# Reading a Greasy Helical Surface: Binder Design Against a WXG100 Protein

The target is a WXG100 family type VII secretion target from Streptomyces, one of a family of small helical proteins exported by bacteria. The surface considered here is mostly helix, and it poses a mixed chemical problem. Leucines, methionines, alanines and a few aromatics offer grease to cover, while charged residues such as D17, E31 and D53 sit among them and would pay a price if buried without a partner. A binder has to fill the first kind of surface and answer the second.

The binder is a 91-residue miniprotein that meets this surface with two helices, called helix 1 and helix 2 below. Every structure and every outcome described here was computed, not measured, so whether any of these designs really binds is unknown.

Target sequence: MADVTLEVQRANAAIDDMVKANTDMVNALTELLSQLGPLKASFSGQTATVYTDFQNQANAAIETMNSQFGMGAQSLKEMVDGQVAGDKRGSGMF

Starting design: EEEEDDFDPDEEAAALEEILDVSYDRLEEWWDKMRSRFDFLFPRFDDGFEDVPEPFNSYFEAADLMIALLARILREVILEDKEKEAKEKLE

This is the structural model for those sequences.
């Protein structure tokens, strides 16, 4: 029974799901901001101010989501690869 | 009498509200998916979920900020839509 192999496959699948989900969400949020831009003229003075602040913070948040997720996904892939490499080294002599 | 459709300026507010509602629902579904995957990975790597390690702590904080920002904008759009509905009912 290859329970360890299944755990690695599940970990890689979870990482791939997270990468796809992040890409899909960043794209959706970017599209949302693009759709909201032309509609800003429909807002009242106070709502337009809130919208401008929202737009600035949302763009910064999206940049943070992309950069931090990229670093984290790479770290997770290295952790999974390290477990696989460790299994091989544990049996070898490296 | 309600013989005319909604006033044209109000169509933009209603469209914005629907876009924000859909985006909020998608973000909640995405959040549940990401947390489920994260919970699966973290016990495996001994990183307890209580203190999410960087860079994922910053990632989830940014996602939480997006949820809060969407909720605030949705509230503003909803308030304007309700004011317009009240005007329409005055006939």
């Amino acid at each position: 029974m290859a329970d360890v192999t299944l755990e690695v496959q599940r970990a890689n699948a979870a990482i791939d799901d997270m990468v796809k989900a992040n890409t899909d969400m960043v794209n959706a949020l970017t599209e949302l901001l693009s759709q909201l831009g032309p509609l800003k003229a429909s807002f009242s003075g106070q709502t337009a101010t809130v919208y401008t602040d929202f737009q600035n913070q949302a763009n910064a948040a999206i940049e943070t989501m992309n950069s931090q997720f990229g670093m984290g996904a790479q770290s997770l892939k290295e952790m999974v690869d390290g477990q696989v490499a460790g299994d091989k080294r544990g049996s070898g002599m490296f | 009498e309600e013989e005319e459709d909604d006033f044209d300026p109000d169509e933009e507010a209603a469209a914005l509200e629907e876009i924000l509602d859909v985006s909020y629902d998608r973000l909640e579904e995405w959040w549940d998916k990401m947390r489920s995957r994260f919970d699966f990975l973290f016990p495996r790597f001994d990183d307890g979920f209580e203190d999410v390690p960087e860079p994922f702590n910053s990632y989830f904080e940014a996602a939480d900020l997006m949820i809060a920002l969407l909720a605030r904008i949705l509230r503003e759009v909803i308030l304007e839509d309700k004011e317009k509905e009240a005007k329409e009912k005055l006939e």

Each design below changed the working design, meaning the best one so far. The starting design was the first to hold that place.

## L32, F54 and the A21–M25 stretch

The first replacement was L to F at position 70. It ranked about the same, so the working design stayed as it was. L70 sits on the binder's helix 2, where it rested against the target's F54. The phenylalanine kept that contact and added L29 and L32, but the binder's F56 lost F69 and Y59 lost its packing on N22. The gains and losses may simply have offset each other.

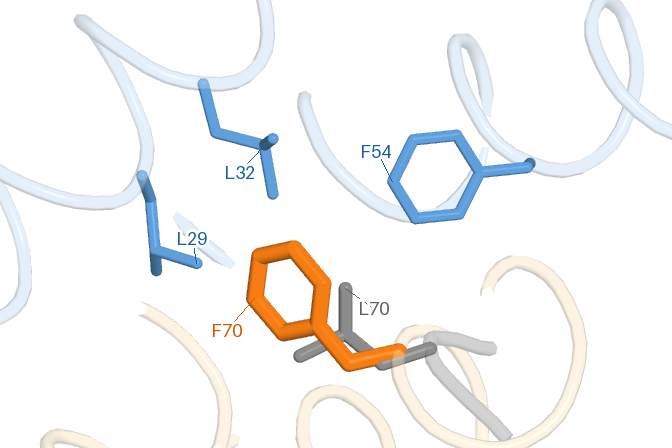
L70F on the binder, with target residues L29, L32 and F54; the old side chain is gray, the new one orange and the target blue. Each close-up shows one of several predicted models, with close polar atoms joined by dashes; only those that persist from model to model count as bonds in the text.

Next came W to N at position 30. This design ranked far better and became the working design. W30, on helix 1, had packed against the target's A21, M25 and M65, and its side chain had hydrogen-bonded to the backbone of A21. N30 kept only the packing on A21 and M25. Elsewhere, the binder's R26 gained a salt bridge with the target's E31. The contacts at position 30 don't explain so large a gain; one possible reading is that a bulky aromatic was a poor fit there.

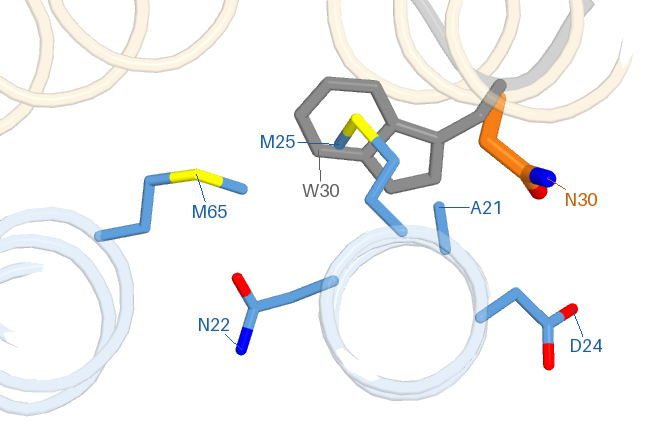
W30N, with target residues A21, N22, D24, M25 and M65.

## Q68 and the charged rim

With N30 in place, S was replaced by G at position 58. The result was a poorer predicted binder, and the serine stayed. S58, on helix 2, had packed against the target's Q68, which the glycine only grazed. The binder's M34 also lost M25, although two other contacts appeared. Glycine has no side chain to offer Q68, which probably contributed to the drop.

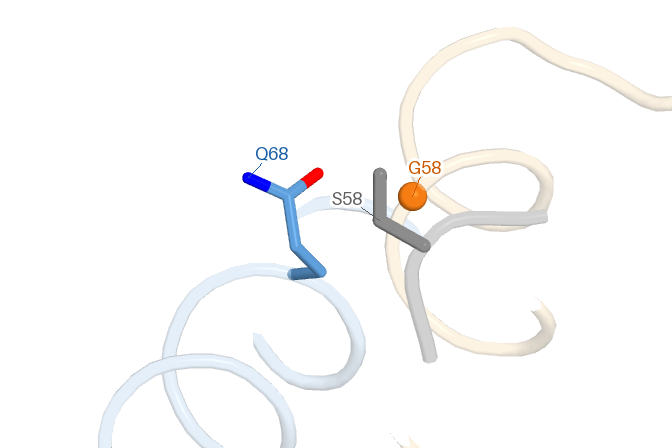
S58G, with target residue Q68.

The replacement of R by Q at position 44 followed. The ranking hardly moved, and R44 was retained. This loop residue had formed a salt bridge with the target's E7. Glutamine carries no charge, so it could not replace that pairing, and it held no steady contact of its own. The even result suggests that the E7 contact contributed little to the predicted binding.

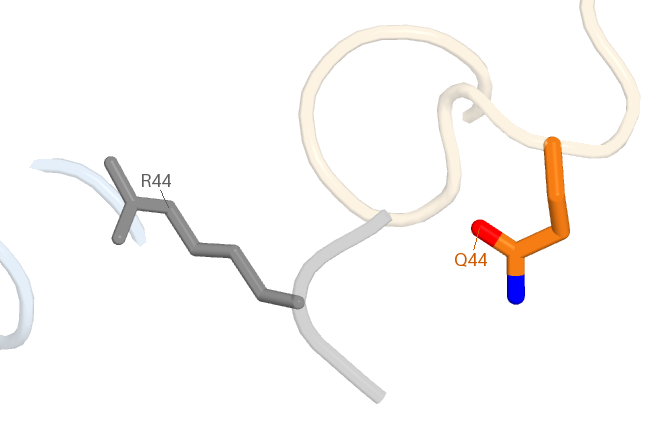
R44Q, with the old binder laid onto the new pose; no target residue is close enough to be drawn.

At position 33, K was replaced by R. Again the design came out level, and the lysine was kept. K33, on helix 1, had touched the target's A21, a contact the arginine did not hold steadily. Both side chains are long and positively charged, which may be why the exchange mattered so little.

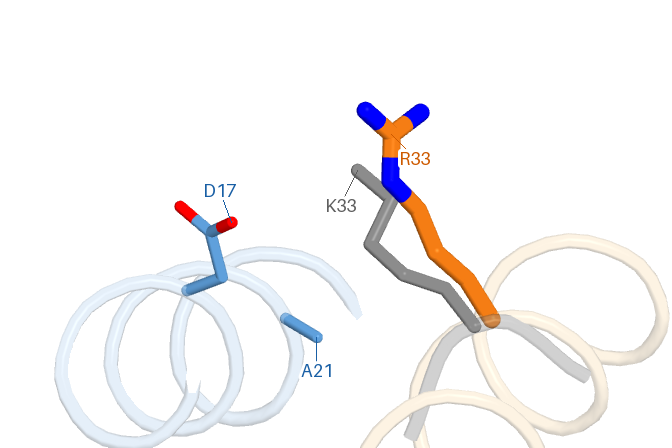
K33R, with target residues D17 and A21.

## The alanine stretch and the two ends of helix 1

Helix 2 was altered next, with A to I at position 62. The design was expected to bind more weakly and was set aside. A62 had packed on the target's T64; the isoleucine kept that contact and added A61. Yet the binder's A63 lost M65 and M34 lost M25. More local contact did not mean a better ranking, perhaps because the larger side chain disturbed packing nearby.

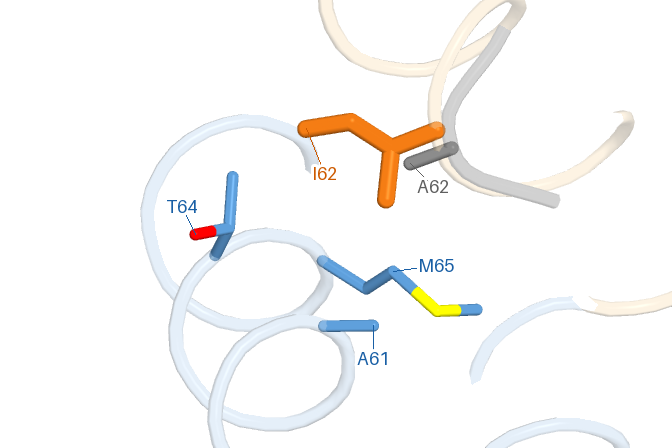
A62I, with target residues A61, T64 and M65.

Two helix 1 replacements then came together: L to M at position 16 and N to F at position 30. The pair ranked far worse, leaving the working design unchanged. M16 kept the target's L39 but lost F43, while F30 kept M25 and lost A21. The effects can't be separated. Still, the result is compatible with the idea that a large aromatic suits position 30 poorly, since tryptophan had also ranked below asparagine there.

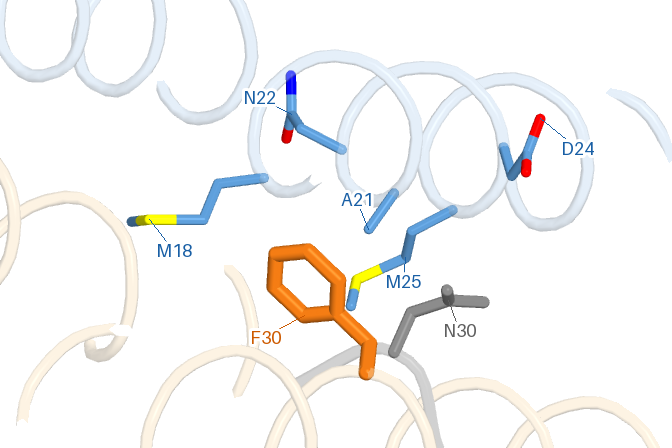
N30F, from the design that also carried L16M, with target residues M18, A21, N22, D24 and M25.

Further along helix 1, F was replaced by Y at position 40. The two versions were nearly indistinguishable in rank, and the phenylalanine remained. F40 had packed against the target's R10 and A14; Y40 kept only A14. The side chains are close in size and both aromatic, so tyrosine probably did much the same job despite its added hydroxyl.

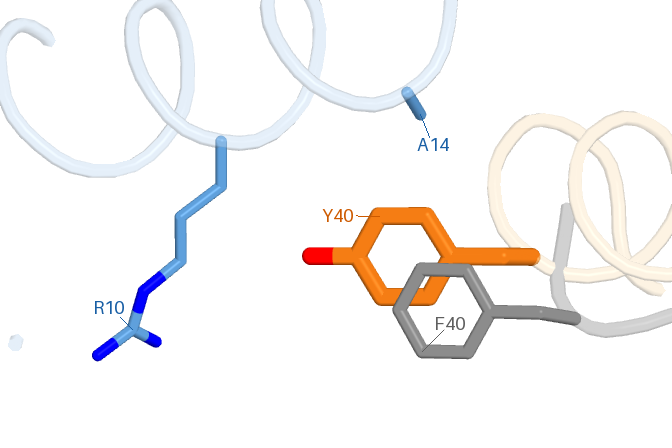
F40Y, with target residues R10 and A14.

## The pocket lined by L36, F43 and F54, and its neighbor L32

The next design paired E to D at position 4 with I to F at position 73. It ranked better, and both replacements were carried forward. Position 4, in a loop, had no steady target contact before or after. On helix 2, I73 had touched only the target's F54, whereas F73 reached L36, F43, T47, V50, Y51 and F54. The larger aromatic surface is the likelier source of the gain, though the two edits were never tested apart.

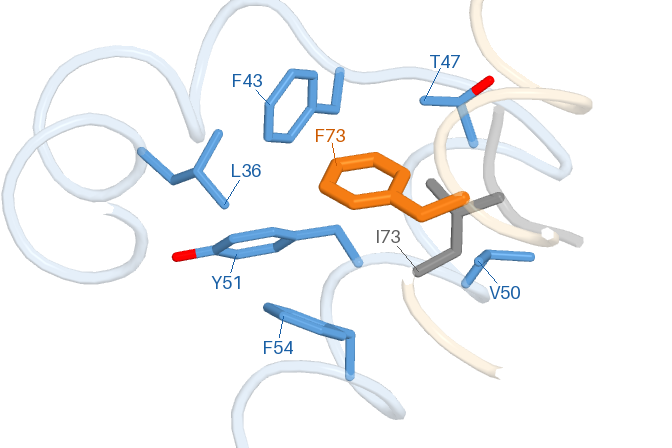
I73F, from the design that also carried E4D, with target residues L36, F43, T47, V50, Y51 and F54.

On helix 1, L was then replaced by Q at position 20. The modelled interaction became far weaker, and the leucine stayed. L20 had packed on the target's L32, and the glutamine held no steady contact at all. The binder's M66 also lost F54 and A58. A polar side chain is a poor match for a greasy neighbor like L32, which probably explains part of the fall.

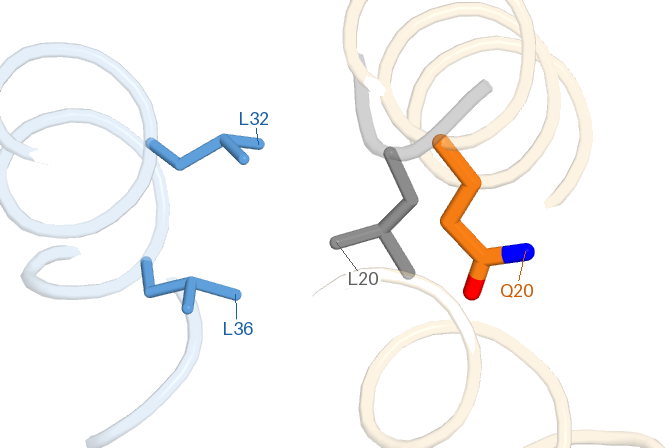
L20Q, with target residues L32 and L36.

Another pair followed: I to L at position 19 and E to S at position 80. This was a better predicted binder and became the working design, now carrying both edits. L19, on helix 1, kept the target's Q35 and added L32. At position 80 on helix 2, E80 had hydrogen-bonded to S44 and T47, while S80 only grazed T47. The new leucine contact may have helped, but the pair leaves the credit unassigned. At the least, losing those hydrogen bonds did not prevent a gain.

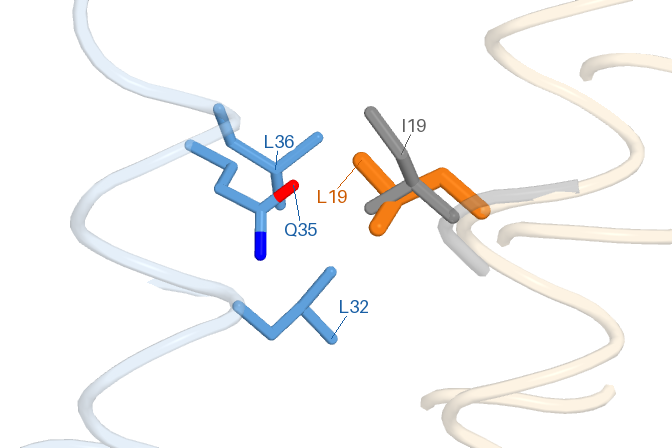
I19L, from the design that also carried E80S, with target residues L32, Q35 and L36.

## M66, S23 and the T47 end

At position 66 on helix 2, M was replaced by A. The design ranked worse, so the methionine was kept. M66 had packed on the target's L29, F54, Q57, A58 and A61, and the alanine kept only L29. Its much shorter side chain probably left that greasy patch less well covered.

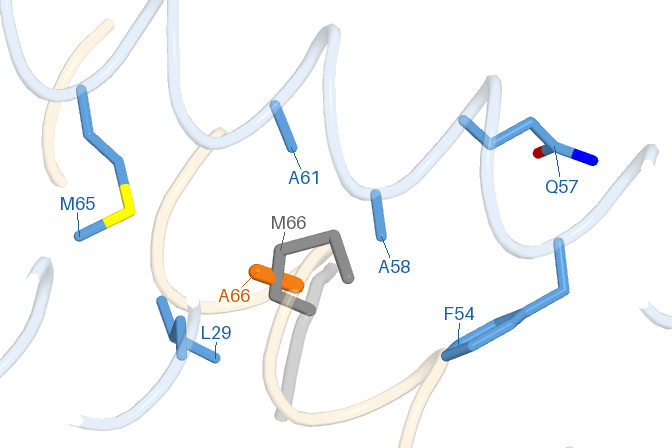
M66A, with target residues L29, F54, Q57, A58, A61 and M65.

The replacement of S by T at position 23 was smaller. Even so, it was expected to hurt binding, and S23 was retained. This helix 1 residue packed on the target's L32; threonine kept that contact and added A28. Meanwhile the binder's L16 lost F43, Y59 lost M25 and L70 lost L32. The extra bulk may have shifted the neighbors, though the contacts can't prove it.

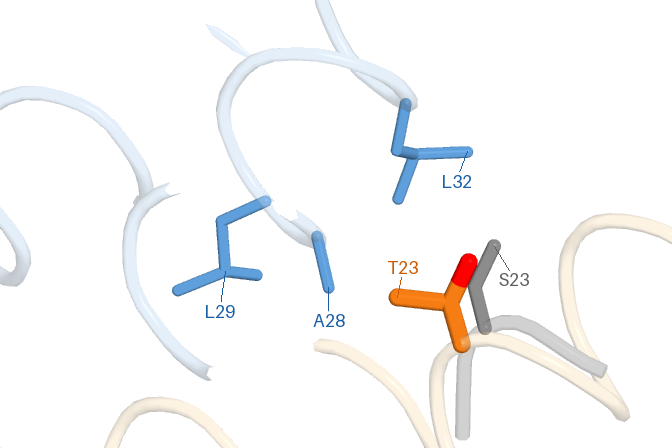
S23T, with target residues A28, L29 and L32.

Next, V to A at position 52 was combined with S to Q at position 80. Together they were predicted to bind less tightly, and neither was kept. V52, in a loop, had no steady target contact, and neither did A52. Q80 hydrogen-bonded to the target's T47, which S80 had only grazed. The binder's L27 and Y59 both lost M25. The drop can't be pinned on either edit, but the restored hydrogen bond was not enough to raise the ranking.

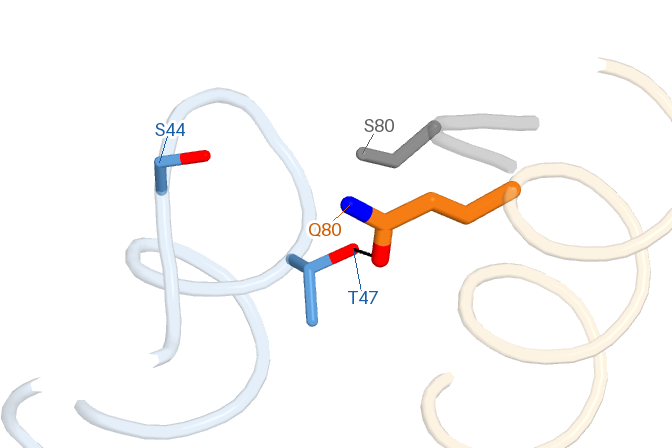
S80Q, from the design that also carried V52A, with target residues S44 and T47.

## The L36–L39 side and the E31 pairing

Two phenylalanines came in together: L to F at position 16 and L to F at position 69. The design slipped in rank, and both leucines stayed. On helix 1, F16 exchanged the target's F43 for L32, Q35, L36 and L39. On helix 2, F69 kept Q57 and added D53 and F54. But the binder's F73 lost L36 and F43. The added aromatics may have crowded F73, a cost that the local gains would hide.

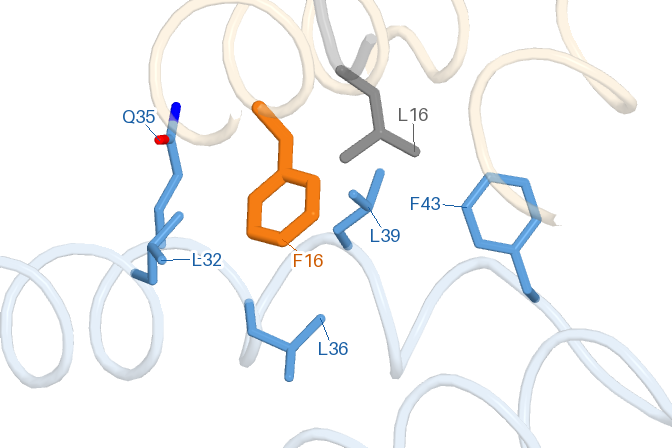
L16F, from the design that also carried L69F, with target residues L32, Q35, L36, L39 and F43.

R to K at position 26 was then joined by F to R at position 42. This pair also ranked worse and was dropped. On helix 1, R26 had packed on the target's A28 and formed a salt bridge with E31; K26 kept only the packing. In the loop, F42 had covered L76 and M79, and R42 held no steady contact. Losing greasy cover and a charge pairing both plausibly hurt, but their shares are unknown.

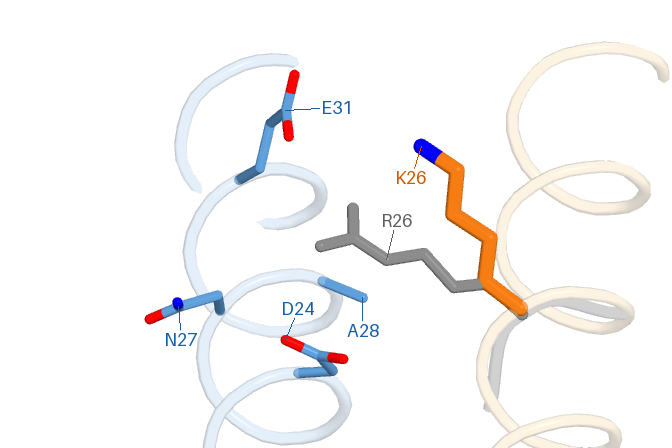
R26K, from the design that also carried F42R, with target residues D24, N27, A28 and E31.

## Helix 2 by Q46, and L32 again

Helix 2 received two replacements: L to I at position 70 and E to Q at position 76. The outcome was essentially level, so the working design did not change. I70 kept both of its target contacts, L32 and F54. Q76 kept Q46, T47 and V50 and added a hydrogen bond to T47. Leucine and isoleucine are equally greasy and alike in size, which fits the small effect.

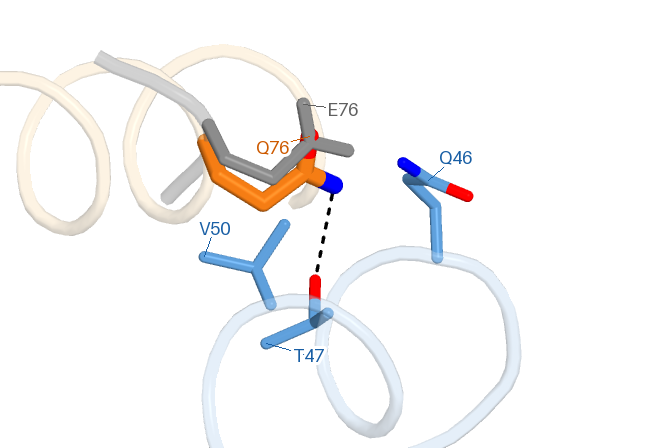
E76Q, from the design that also carried L70I, with target residues Q46, T47 and V50.

The following design combined S to T at position 23 with L to I at position 70. It ranked worse, and S23 and L70 both remained. T23 again touched the target's A28 as well as L32, and I70 again kept L32 and F54. The binder's F73 lost F43. S23T had ranked worse alone, while L70I had come out level beside E76Q, so the threonine is the likelier burden.

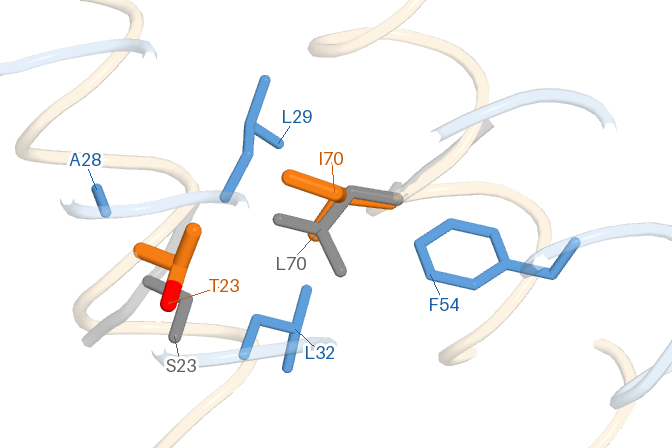
S23T and L70I together, with target residues A28, L29, L32 and F54.

Helix 1 then took L to F at position 19 and L to P at position 27. The pair ranked far worse, and the working design held. L19 had packed on the target's L32 and Q35, and L27 on M25 and L29. With both replaced, the model did not settle on a trustworthy position for either side chain, so the new contacts can't be read. Proline tends to disrupt the middle of a helix and may be much of the problem, but the phenylalanine was not tested alone.

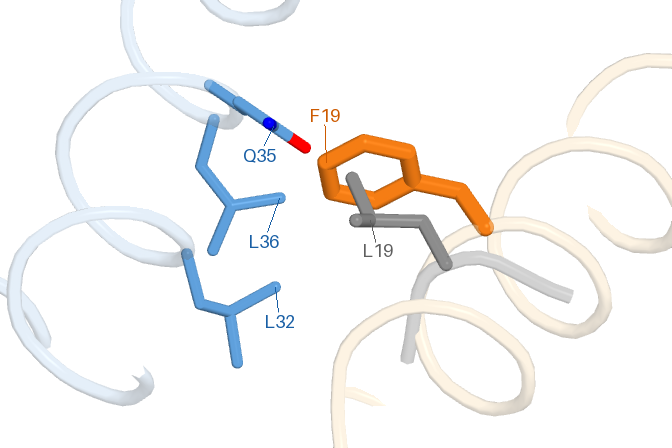
L19F, from the design that also carried L27P, with target residues L32, Q35 and L36.

## The whole interface

The best design overall was the one that brought in L19 and S80. It differs from the start at five positions, with D4, L19, N30, F73 and S80, and it ranked far better than the starting design.

Best design: EEEDDDFDPDEEAAALEELLDVSYDRLEENWDKMRSRFDFLFPRFDDGFEDVPEPFNSYFEAADLMIALLARFLREVILSDKEKEAKEKLE

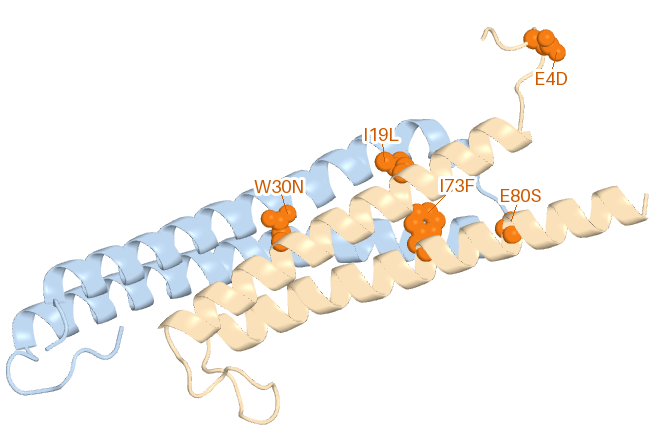
The whole complex, target pale blue and binder pale orange, with the side chains that differ from the start (D4, L19, N30, F73 and S80) as orange spheres.

## What this target wants from a binder

The predictions favor greasy side chains facing the target's leucines and aromatics. The clearest case is position 20, where leucine touched L32 and glutamine alone brought a large fall. Position 66 favors a long, flexible methionine over alanine across L29, F54, Q57, A58 and A61. Position 70 is more forgiving: leucine, isoleucine and phenylalanine all kept F54, and neither alternative improved the ranking.

Position 73 appears to suit a phenylalanine, which fills the space among L36, F43, V50, Y51 and F54. Leucine at 19, beside L32 and Q35, also arrived with a gain. Both came with a second edit, so these are likely lessons, not settled ones.

Bulk is not welcome everywhere. Serine is favored over threonine at 23, and alanine over isoleucine at 62, even though the larger side chains gained contacts. At 30, beside A21 and M25, asparagine ranked far above tryptophan, and phenylalanine did badly in company with another edit. Phenylalanines at 16 and 69 came with a loss as a pair.

Polar contacts need judging one at a time. S58 beside Q68 seems worth keeping. An arginine at 26 that pairs with E31, and a phenylalanine at 42 over L76 and M79, look sensible, though they were only replaced together. The salt bridge from R44 to E7 could go at little predicted cost, and hydrogen bonds to T47 from position 80 did not guarantee a better ranking. The best design also pairs R37 with D17 and R72 with D53, which suits the charges, but neither arginine was varied.

What to avoid, then, is a polar side chain against L32, extra bulk where the helices already sit close, and a proline within helix 1, with the caution that the proline was never tried alone. Above all, a longer list of contacts is not a promise of stronger predicted binding: several replacements touched more of the target and still ranked lower.